User: The target is an ACT domain-containing protein from Fructilactobacillus sanfranciscensis.

Target sequence: MTIAKKYIVNKELLPTILPKVVKAYKLLDSGKAKSISNAAKQIGISRDVIYKYRGLISDYDDSELSKKVIFSVRINDQYGVMSKILTVISKNDASVITINMTLPIHKEAVINFTIDTHQLRESLHEMLDEINELPEIISVNLISAE

Starting binder: MSVLEAIYGFIDELRALLRRNVPGLGFEIQWERLDPSLDLYYLRVSSEKGLYAELYAAEEDDVEEVIEEMRRKAREFIEEVKRQEEEARR

A model of the two together, with the target as the first chain:
Amino acid sequence: MTIAKKYIVNKELLPTILPKVVKAYKLLDSGKAKSISNAAKQIGISRDVIYKYRGLISDYDDSELSKKVIFSVRINDQYGVMSKILTVISKNDASVITINMTLPIHKEAVINFTIDTHQLRESLHEMLDEINELPEIISVNLISAE
Amino acid sequence: MSVLEAIYGFIDELRALLRRNVPGLGFEIQWERLDPSLDLYYLRVSSEKGLYAELYAAEEDDVEEVIEEMRRKAREFIEEVKRQEEEARR
């Protein structure tokens, strides 16, 4: 048995079918799809594609190398911004472990999150980009990933 | 609505209360899931002058009682901060 070389690449370099296959595997692993046929139907790909790529592709953020992520968010401190951030985190199936927020005299704030990414649905990068797209967000900085 | 969701919503409410009632001071807000298996949560607010308030809540608690307790503790904290600020001006 030969151990194949593996590469880590930006999602944008992949044919669009490959990220869909990874999503199907996540549905199967989480129990949100009860069979390969069900996962294929939910994602809109064939069963044959799911079989073809089994064991050959995975999301880098799904590696066993890290389950805890620490990131910082600088915000314009407006009402409801915390709820928006937490909604994005929850929608991506990440769990918040700690929140530490400093409220200085001015209307900016810095929030440090520690999250558990064991069951993260999308990539960590995609989740952080989604947070950064919120209008109240000044910046998002990844501090560490286990 | 769950207790966790109520706490998350209250963090936004707490920030608004602090900005409205004690705008001249800095604060720190800390939330922690103390034990995932127990569904036990911890929330703390502290002023730059060392005053603080804290709350423990479990997912099994009555959500309306948790909300009322968070609001009561926040109001009491703010009153205490204002009192300390008035004394410091003497």

Reply: Every structure and binding outcome here comes from prediction, not measurement.

User: In the first trial, can I make the binder mutation I11->A without losing binding?

Reply: No, predicted binding drops sharply. I11, in the binder's first helix, rests against target M82. With alanine, no reliable complex emerges, which suggests this spot needs more hydrophobic bulk.

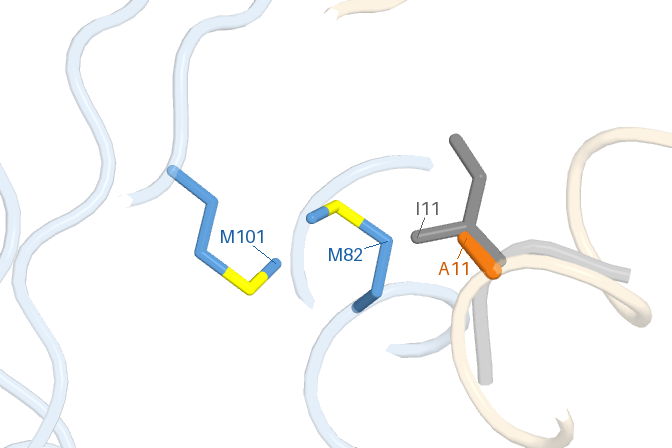
I11->A beside target M82 and M101, with the old side chain gray, the new one orange and target residues blue. Dashes in these pictures mark polar contacts in a single prediction; the text follows the consensus of the predictions, so the two can differ.

User: Would F27->E disrupt binding?

Reply: Yes, severely, in the prediction. F27, on the binder's first strand, shares backbone hydrogen bonding with target L103 and lies against its side chain. Glutamate yields no dependable pose, probably because a charge suits that greasy contact poorly.

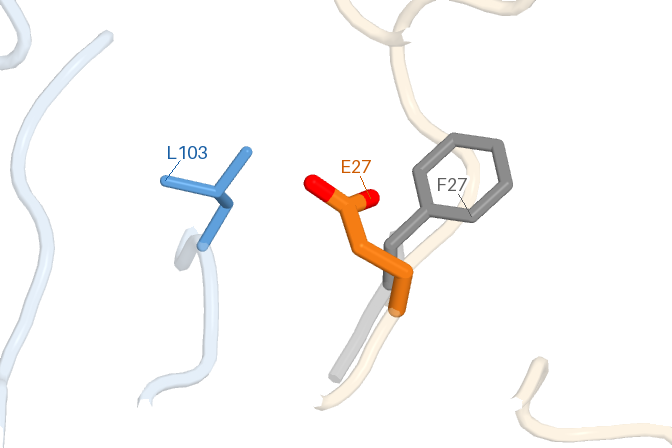
F27->E beside target L103.

User: Might the D12->T variant bind more poorly?

Reply: Yes, far poorer binding is expected, with no convincing docking. Binder D12 hydrogen-bonds to the backbone of target G80, M82 and S83, and to the S83 side chain. A target helix begins here, and its exposed amides probably favor a carboxylate over threonine's short, neutral side chain.

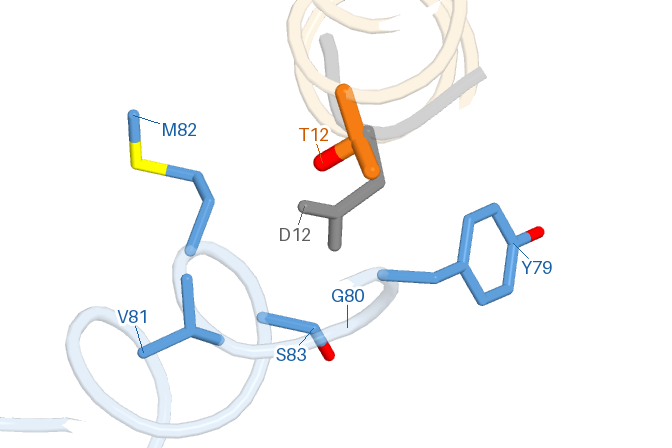
D12->T with target Y79 through S83.

User: Tell me whether G9->Y + E32->F gains or loses affinity.

Reply: It loses predicted affinity. Y9, on the first helix, presses against target S83, which glycine only grazed. On the strand, F32 contacts target T98 as glutamate did, and binder E28 gains a hydrogen bond to target N100. These contacts don't explain the loss, and either mutation could be responsible.

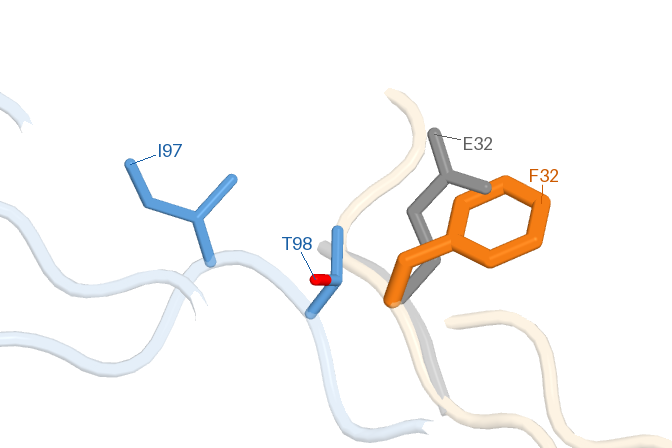
E32->F beside target I97 and T98.

User: How does G26->L look for binding?

Reply: Very poor; the prediction finds no credible complex. G26 sits in the loop before the binder's first strand, skimming target L103 and I105. Leucine may crowd them or resist a backbone shape that glycine adopts easily.

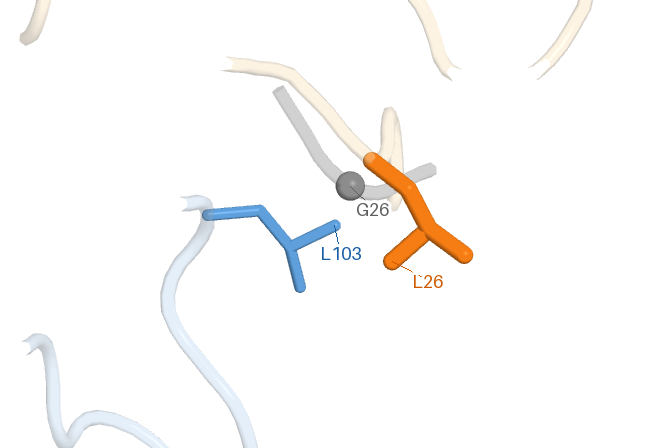
G26->L beside target L103.

User: Can I make G9->Q without losing binding?

Reply: Yes, predicted binding holds steady. Like glycine, glutamine only brushes target S83, so the position has room for a flexible polar side chain. The starting binder remains the best design so far.

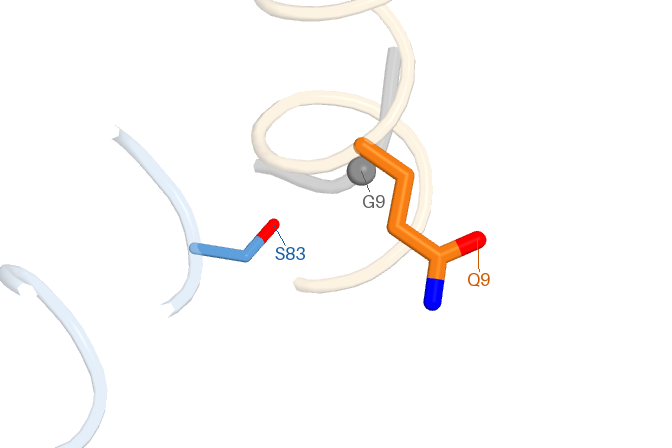
G9->Q beside target S83.

User: Would R15->V disrupt binding?

Reply: No, it enhances predicted binding and gives the best design so far. Binder R15, on the first helix, formed a salt bridge with target D77 and a hydrogen bond to the Q78 backbone. Valine surrenders both but keeps the packing against target M101 and L103, a nonpolar patch that may prefer a compact, uncharged partner. Meanwhile, binder R19 gains a hydrogen bond to the target K107 backbone, and binder D12 loses its bond to G80.

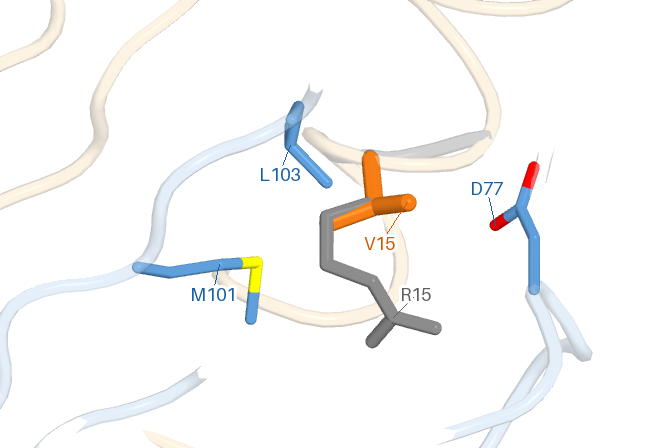
R15->V with target D77, M101 and L103, the old binder overlaid on the new pose.

User: Might D12->N + R19->I bind more poorly?

Reply: Yes, much poorer binding is expected. N12 still bonds to target M82 but no longer to S83. Further along the helix, I19 contacts target Y79, giving up arginine's salt bridge to D77 and hydrogen bonds to the P104, H106 and K107 backbone. Binder I29 also slips off target L103. Both mutations remove polar anchors, so either could be costly.

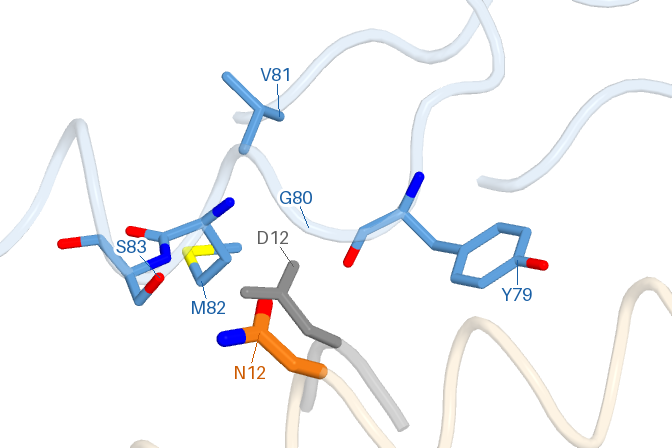
D12->N with target Y79 through S83.

User: Does D12->K + F27->Y gain or lose affinity?

Reply: It loses a great deal of predicted affinity. Y27 preserves phenylalanine's contacts with target L103, whereas K12 abandons the M82 and S83 hydrogen bonds and lies against target Y79. Lysine is the likelier cause, since positive charge suits the start of a helix poorly, but this trial doesn't isolate it.

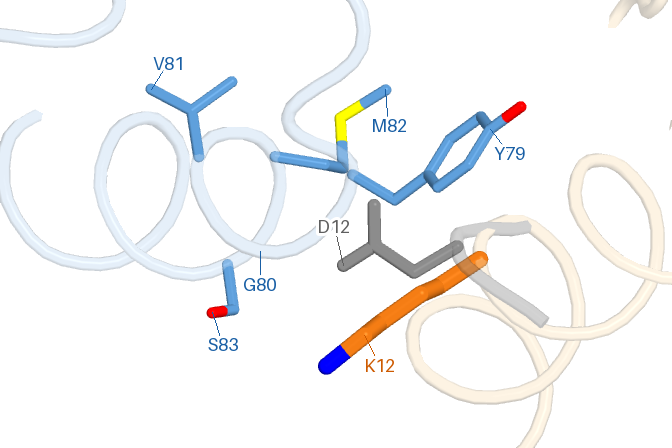
D12->K with target Y79 through S83.

User: How does E13->Y + E32->D look?

Reply: Unremarkable, with predicted binding about the same. Y13 on the helix just reaches target Y79, where glutamate had no stable contact. The shorter D32 trades packing on target T98 for glancing contact with I97 and T98, while binder R33 settles against I97. Neither mutation is kept.

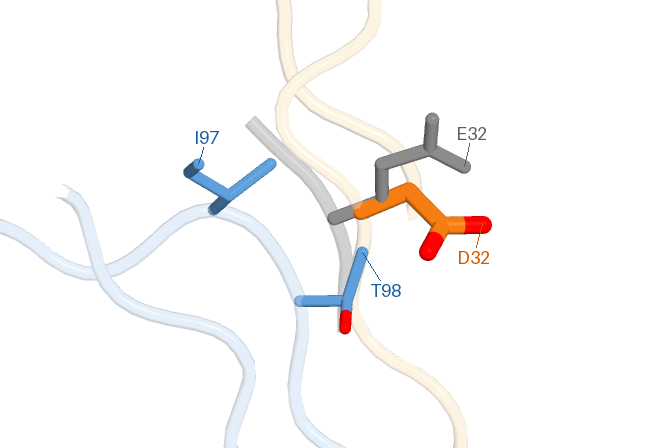
E32->D beside target I97 and T98.

User: Can I make I11->M + S37->K without losing binding?

Reply: Yes, predicted binding should hold. M11 keeps the contact with target M82 and extends to I99, consistent with a site that wants a sizable hydrophobic residue. In a binder loop, K37 loses serine's hydrogen bond to target D29. With no net gain, the pair is left behind.

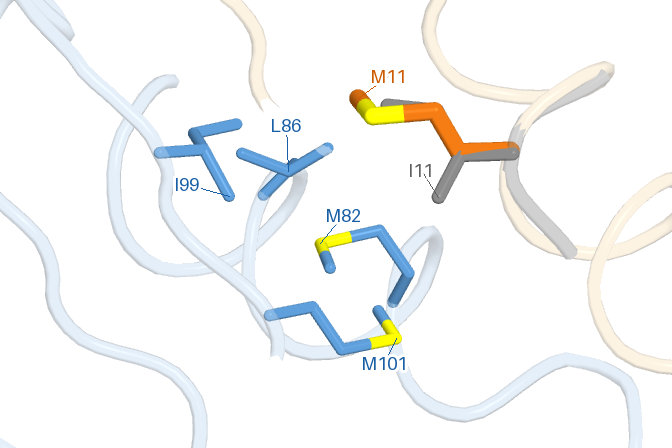
I11->M among target M82, L86, I99 and M101.

User: Would S37->R disrupt binding?

Reply: No, modelled binding looks undisturbed, though no better. Arginine only skims target D29, to which serine hydrogen-bonded, and binder R19 loses hold of target K107. Both contacts appear dispensable.

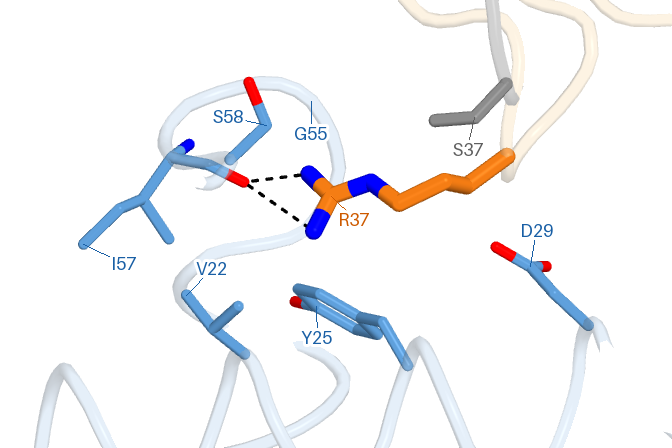
S37->R near target Y25, D29 and S58, the old binder overlaid on the new pose.

User: Might Y8->L + W31->F bind more poorly?

Reply: No; it should bind better by prediction, and becomes the best design so far. L8, on the helix, takes over tyrosine's contact with target L86. F31, on the strand, keeps tryptophan's backbone pairing with target I99 and packing against V96 and I99, but releases I97 and T98. Binder R33 now lies against I97. Smaller nonpolar side chains may fit this surface more snugly, though the two mutations can't be judged separately.

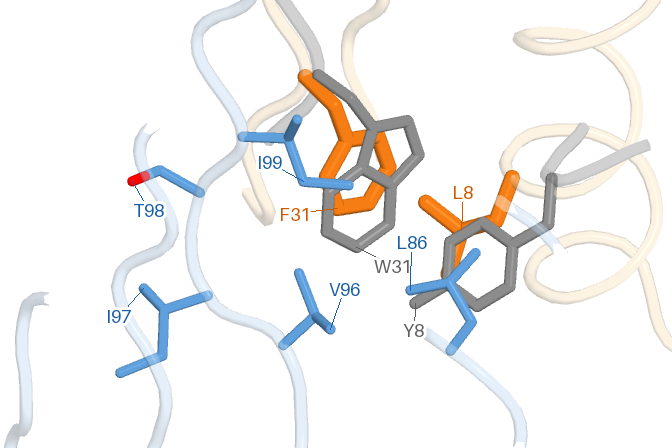
Y8->L and W31->F with target L86 and V96 through I99.

User: Does L8->K + E32->Y gain or lose affinity?

Reply: It loses heavily in predicted affinity. K8 still meets target L86 and Y32 still meets T98, so the contacts offer no explanation. Charge beside a leucine may be unfavorable, but this pair also shares an aromatic residue at binder position 32 with the weaker G9->Y + E32->F variant.

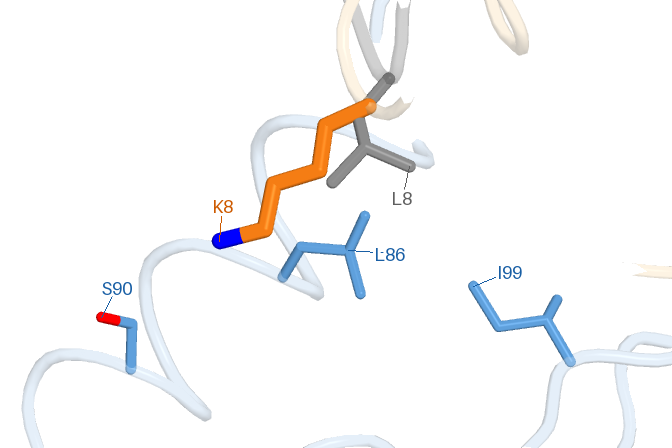
L8->K near target L86, S90 and I99.

User: How does D12->A look?

Reply: Very poor; predicted binding deteriorates badly. Alanine cannot make the side-chain hydrogen bonds to target M82 and S83, and only grazes Y79. New packing of binder V15 on target Y79 and binder F31 on target T98 doesn't compensate. As with threonine, this single mutation points to the aspartate as an anchor.

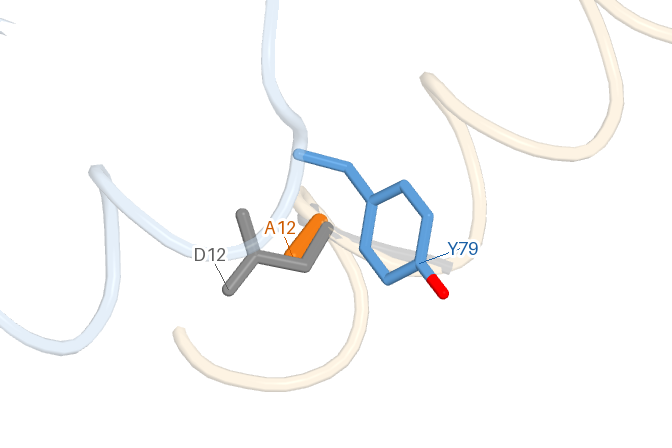
D12->A beside target Y79, the old binder overlaid on the new pose.

User: Can I make L25->V + P36->R without losing binding?

Reply: Yes, predicted binding improves, making this the best design so far. Both mutations are in binder loops. V25 brushes target L103 and I105 as leucine did. Where proline had no lasting contact, R36 forms a salt bridge with target D62 and leans on I97, although binder I29 stops packing against target M101. Arginine's reach plausibly helps, but its effect isn't separated from valine's.

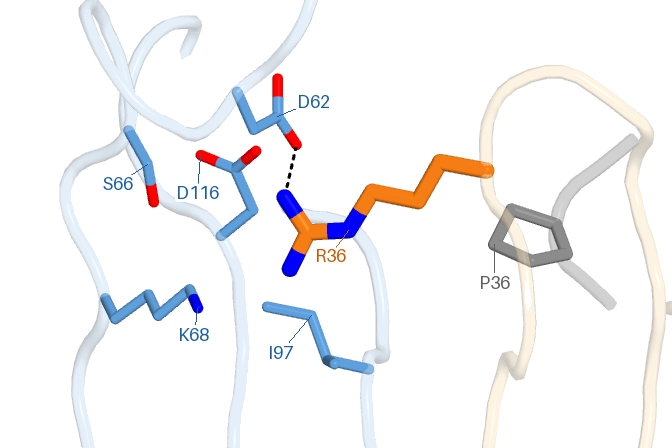
P36->R among target D62, S66, K68, I97 and D116.

User: Would I11->T disrupt binding?

Reply: Yes, predicted binding weakens. Threonine scarcely reaches target M82, which isoleucine packed against. Binder I29 regains target M101, but binder R36 loses its salt bridge. Like alanine, threonine is probably too small for this nonpolar site, and its hydroxyl may add to the cost.

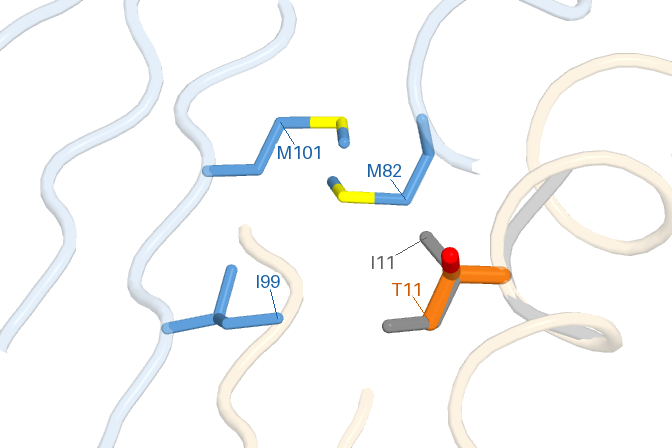
I11->T near target M82, I99 and M101.

User: Might S37->P + D39->G bind more poorly?

Reply: No; predicted binding is similar, and the pair isn't kept. P37 loses serine's faint contact with target D59, while position 39, on the binder's second strand, stays clear of the target either way. Binder I29 regains target M101 and the bridge from binder R36 to target D62 disappears, so that bridge seems not to be essential.

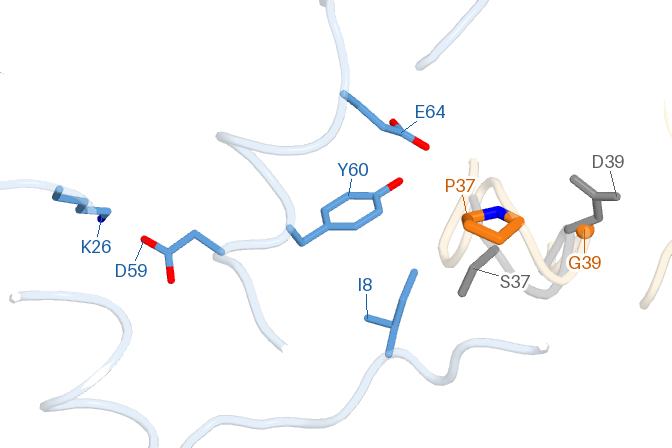
S37->P and D39->G with target K26, D59, Y60 and E64.

User: Does G24->D + L38->F gain or lose affinity?

Reply: Neither; predicted affinity is essentially unchanged. D24 skims target I105 as glycine did, and F38 loses leucine's slight contact with target K26. Both loop positions seem peripheral, and neither mutation is carried forward.

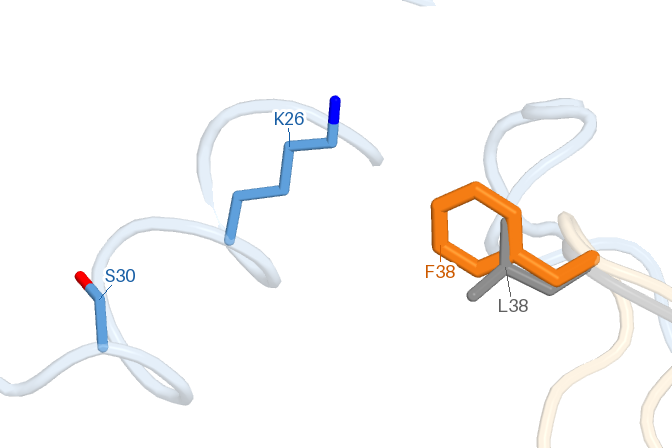
L38->F near target K26 and S30.

User: Which design is best overall, and what does this target want?

Reply: The best carries Y8->L + R15->V + L25->V + W31->F + P36->R. It is predicted to bind far better than the starting binder, with a confidently modelled interface.

Final binder: MSVLEAILGFIDELVALLRRNVPGVGFEIQFERLDRSLDLYYLRVSSEKGLYAELYAAEEDDVEEVIEEMRRKAREFIEEVKRQEEEARR

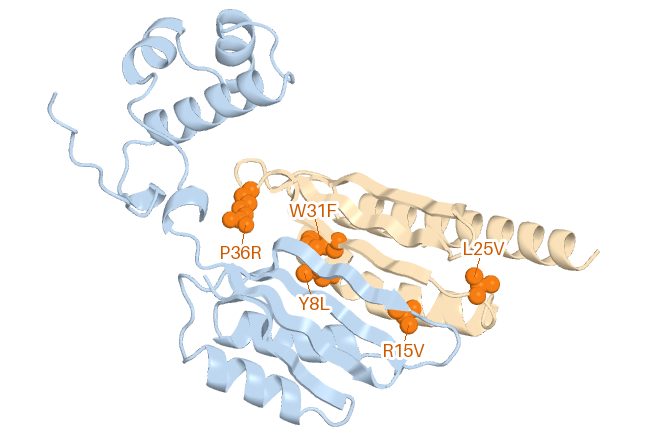
The final complex, with the target pale blue, the binder pale orange and the side chains that differ from the start as orange spheres.

The predictions favor a binder strand whose backbone, at positions 27, 29, 31 and 33, pairs with target L103, M101, I99 and I97. Nonpolar side chains cover the adjoining surface: F27 and I29 on target L103, and F31 on V96 and I99.

On the binder helix, they favor aspartate at 12 for hydrogen bonding to target M82 and S83, a sizable hydrophobic residue at 11 against M82, and valine over arginine at 15 against M101 and L103. Leucine at 8 against target L86, arginine at 19 by the P104 backbone and arginine at 36 near D62 also belong to the best design, though none is tested alone.

They argue against replacing binder D12, putting small or polar residues at 11, glutamate at 27 or leucine at 26. More tentatively, since these mutations come only in pairs, avoid lysine at 8, isoleucine at 19 and aromatic residues at 32.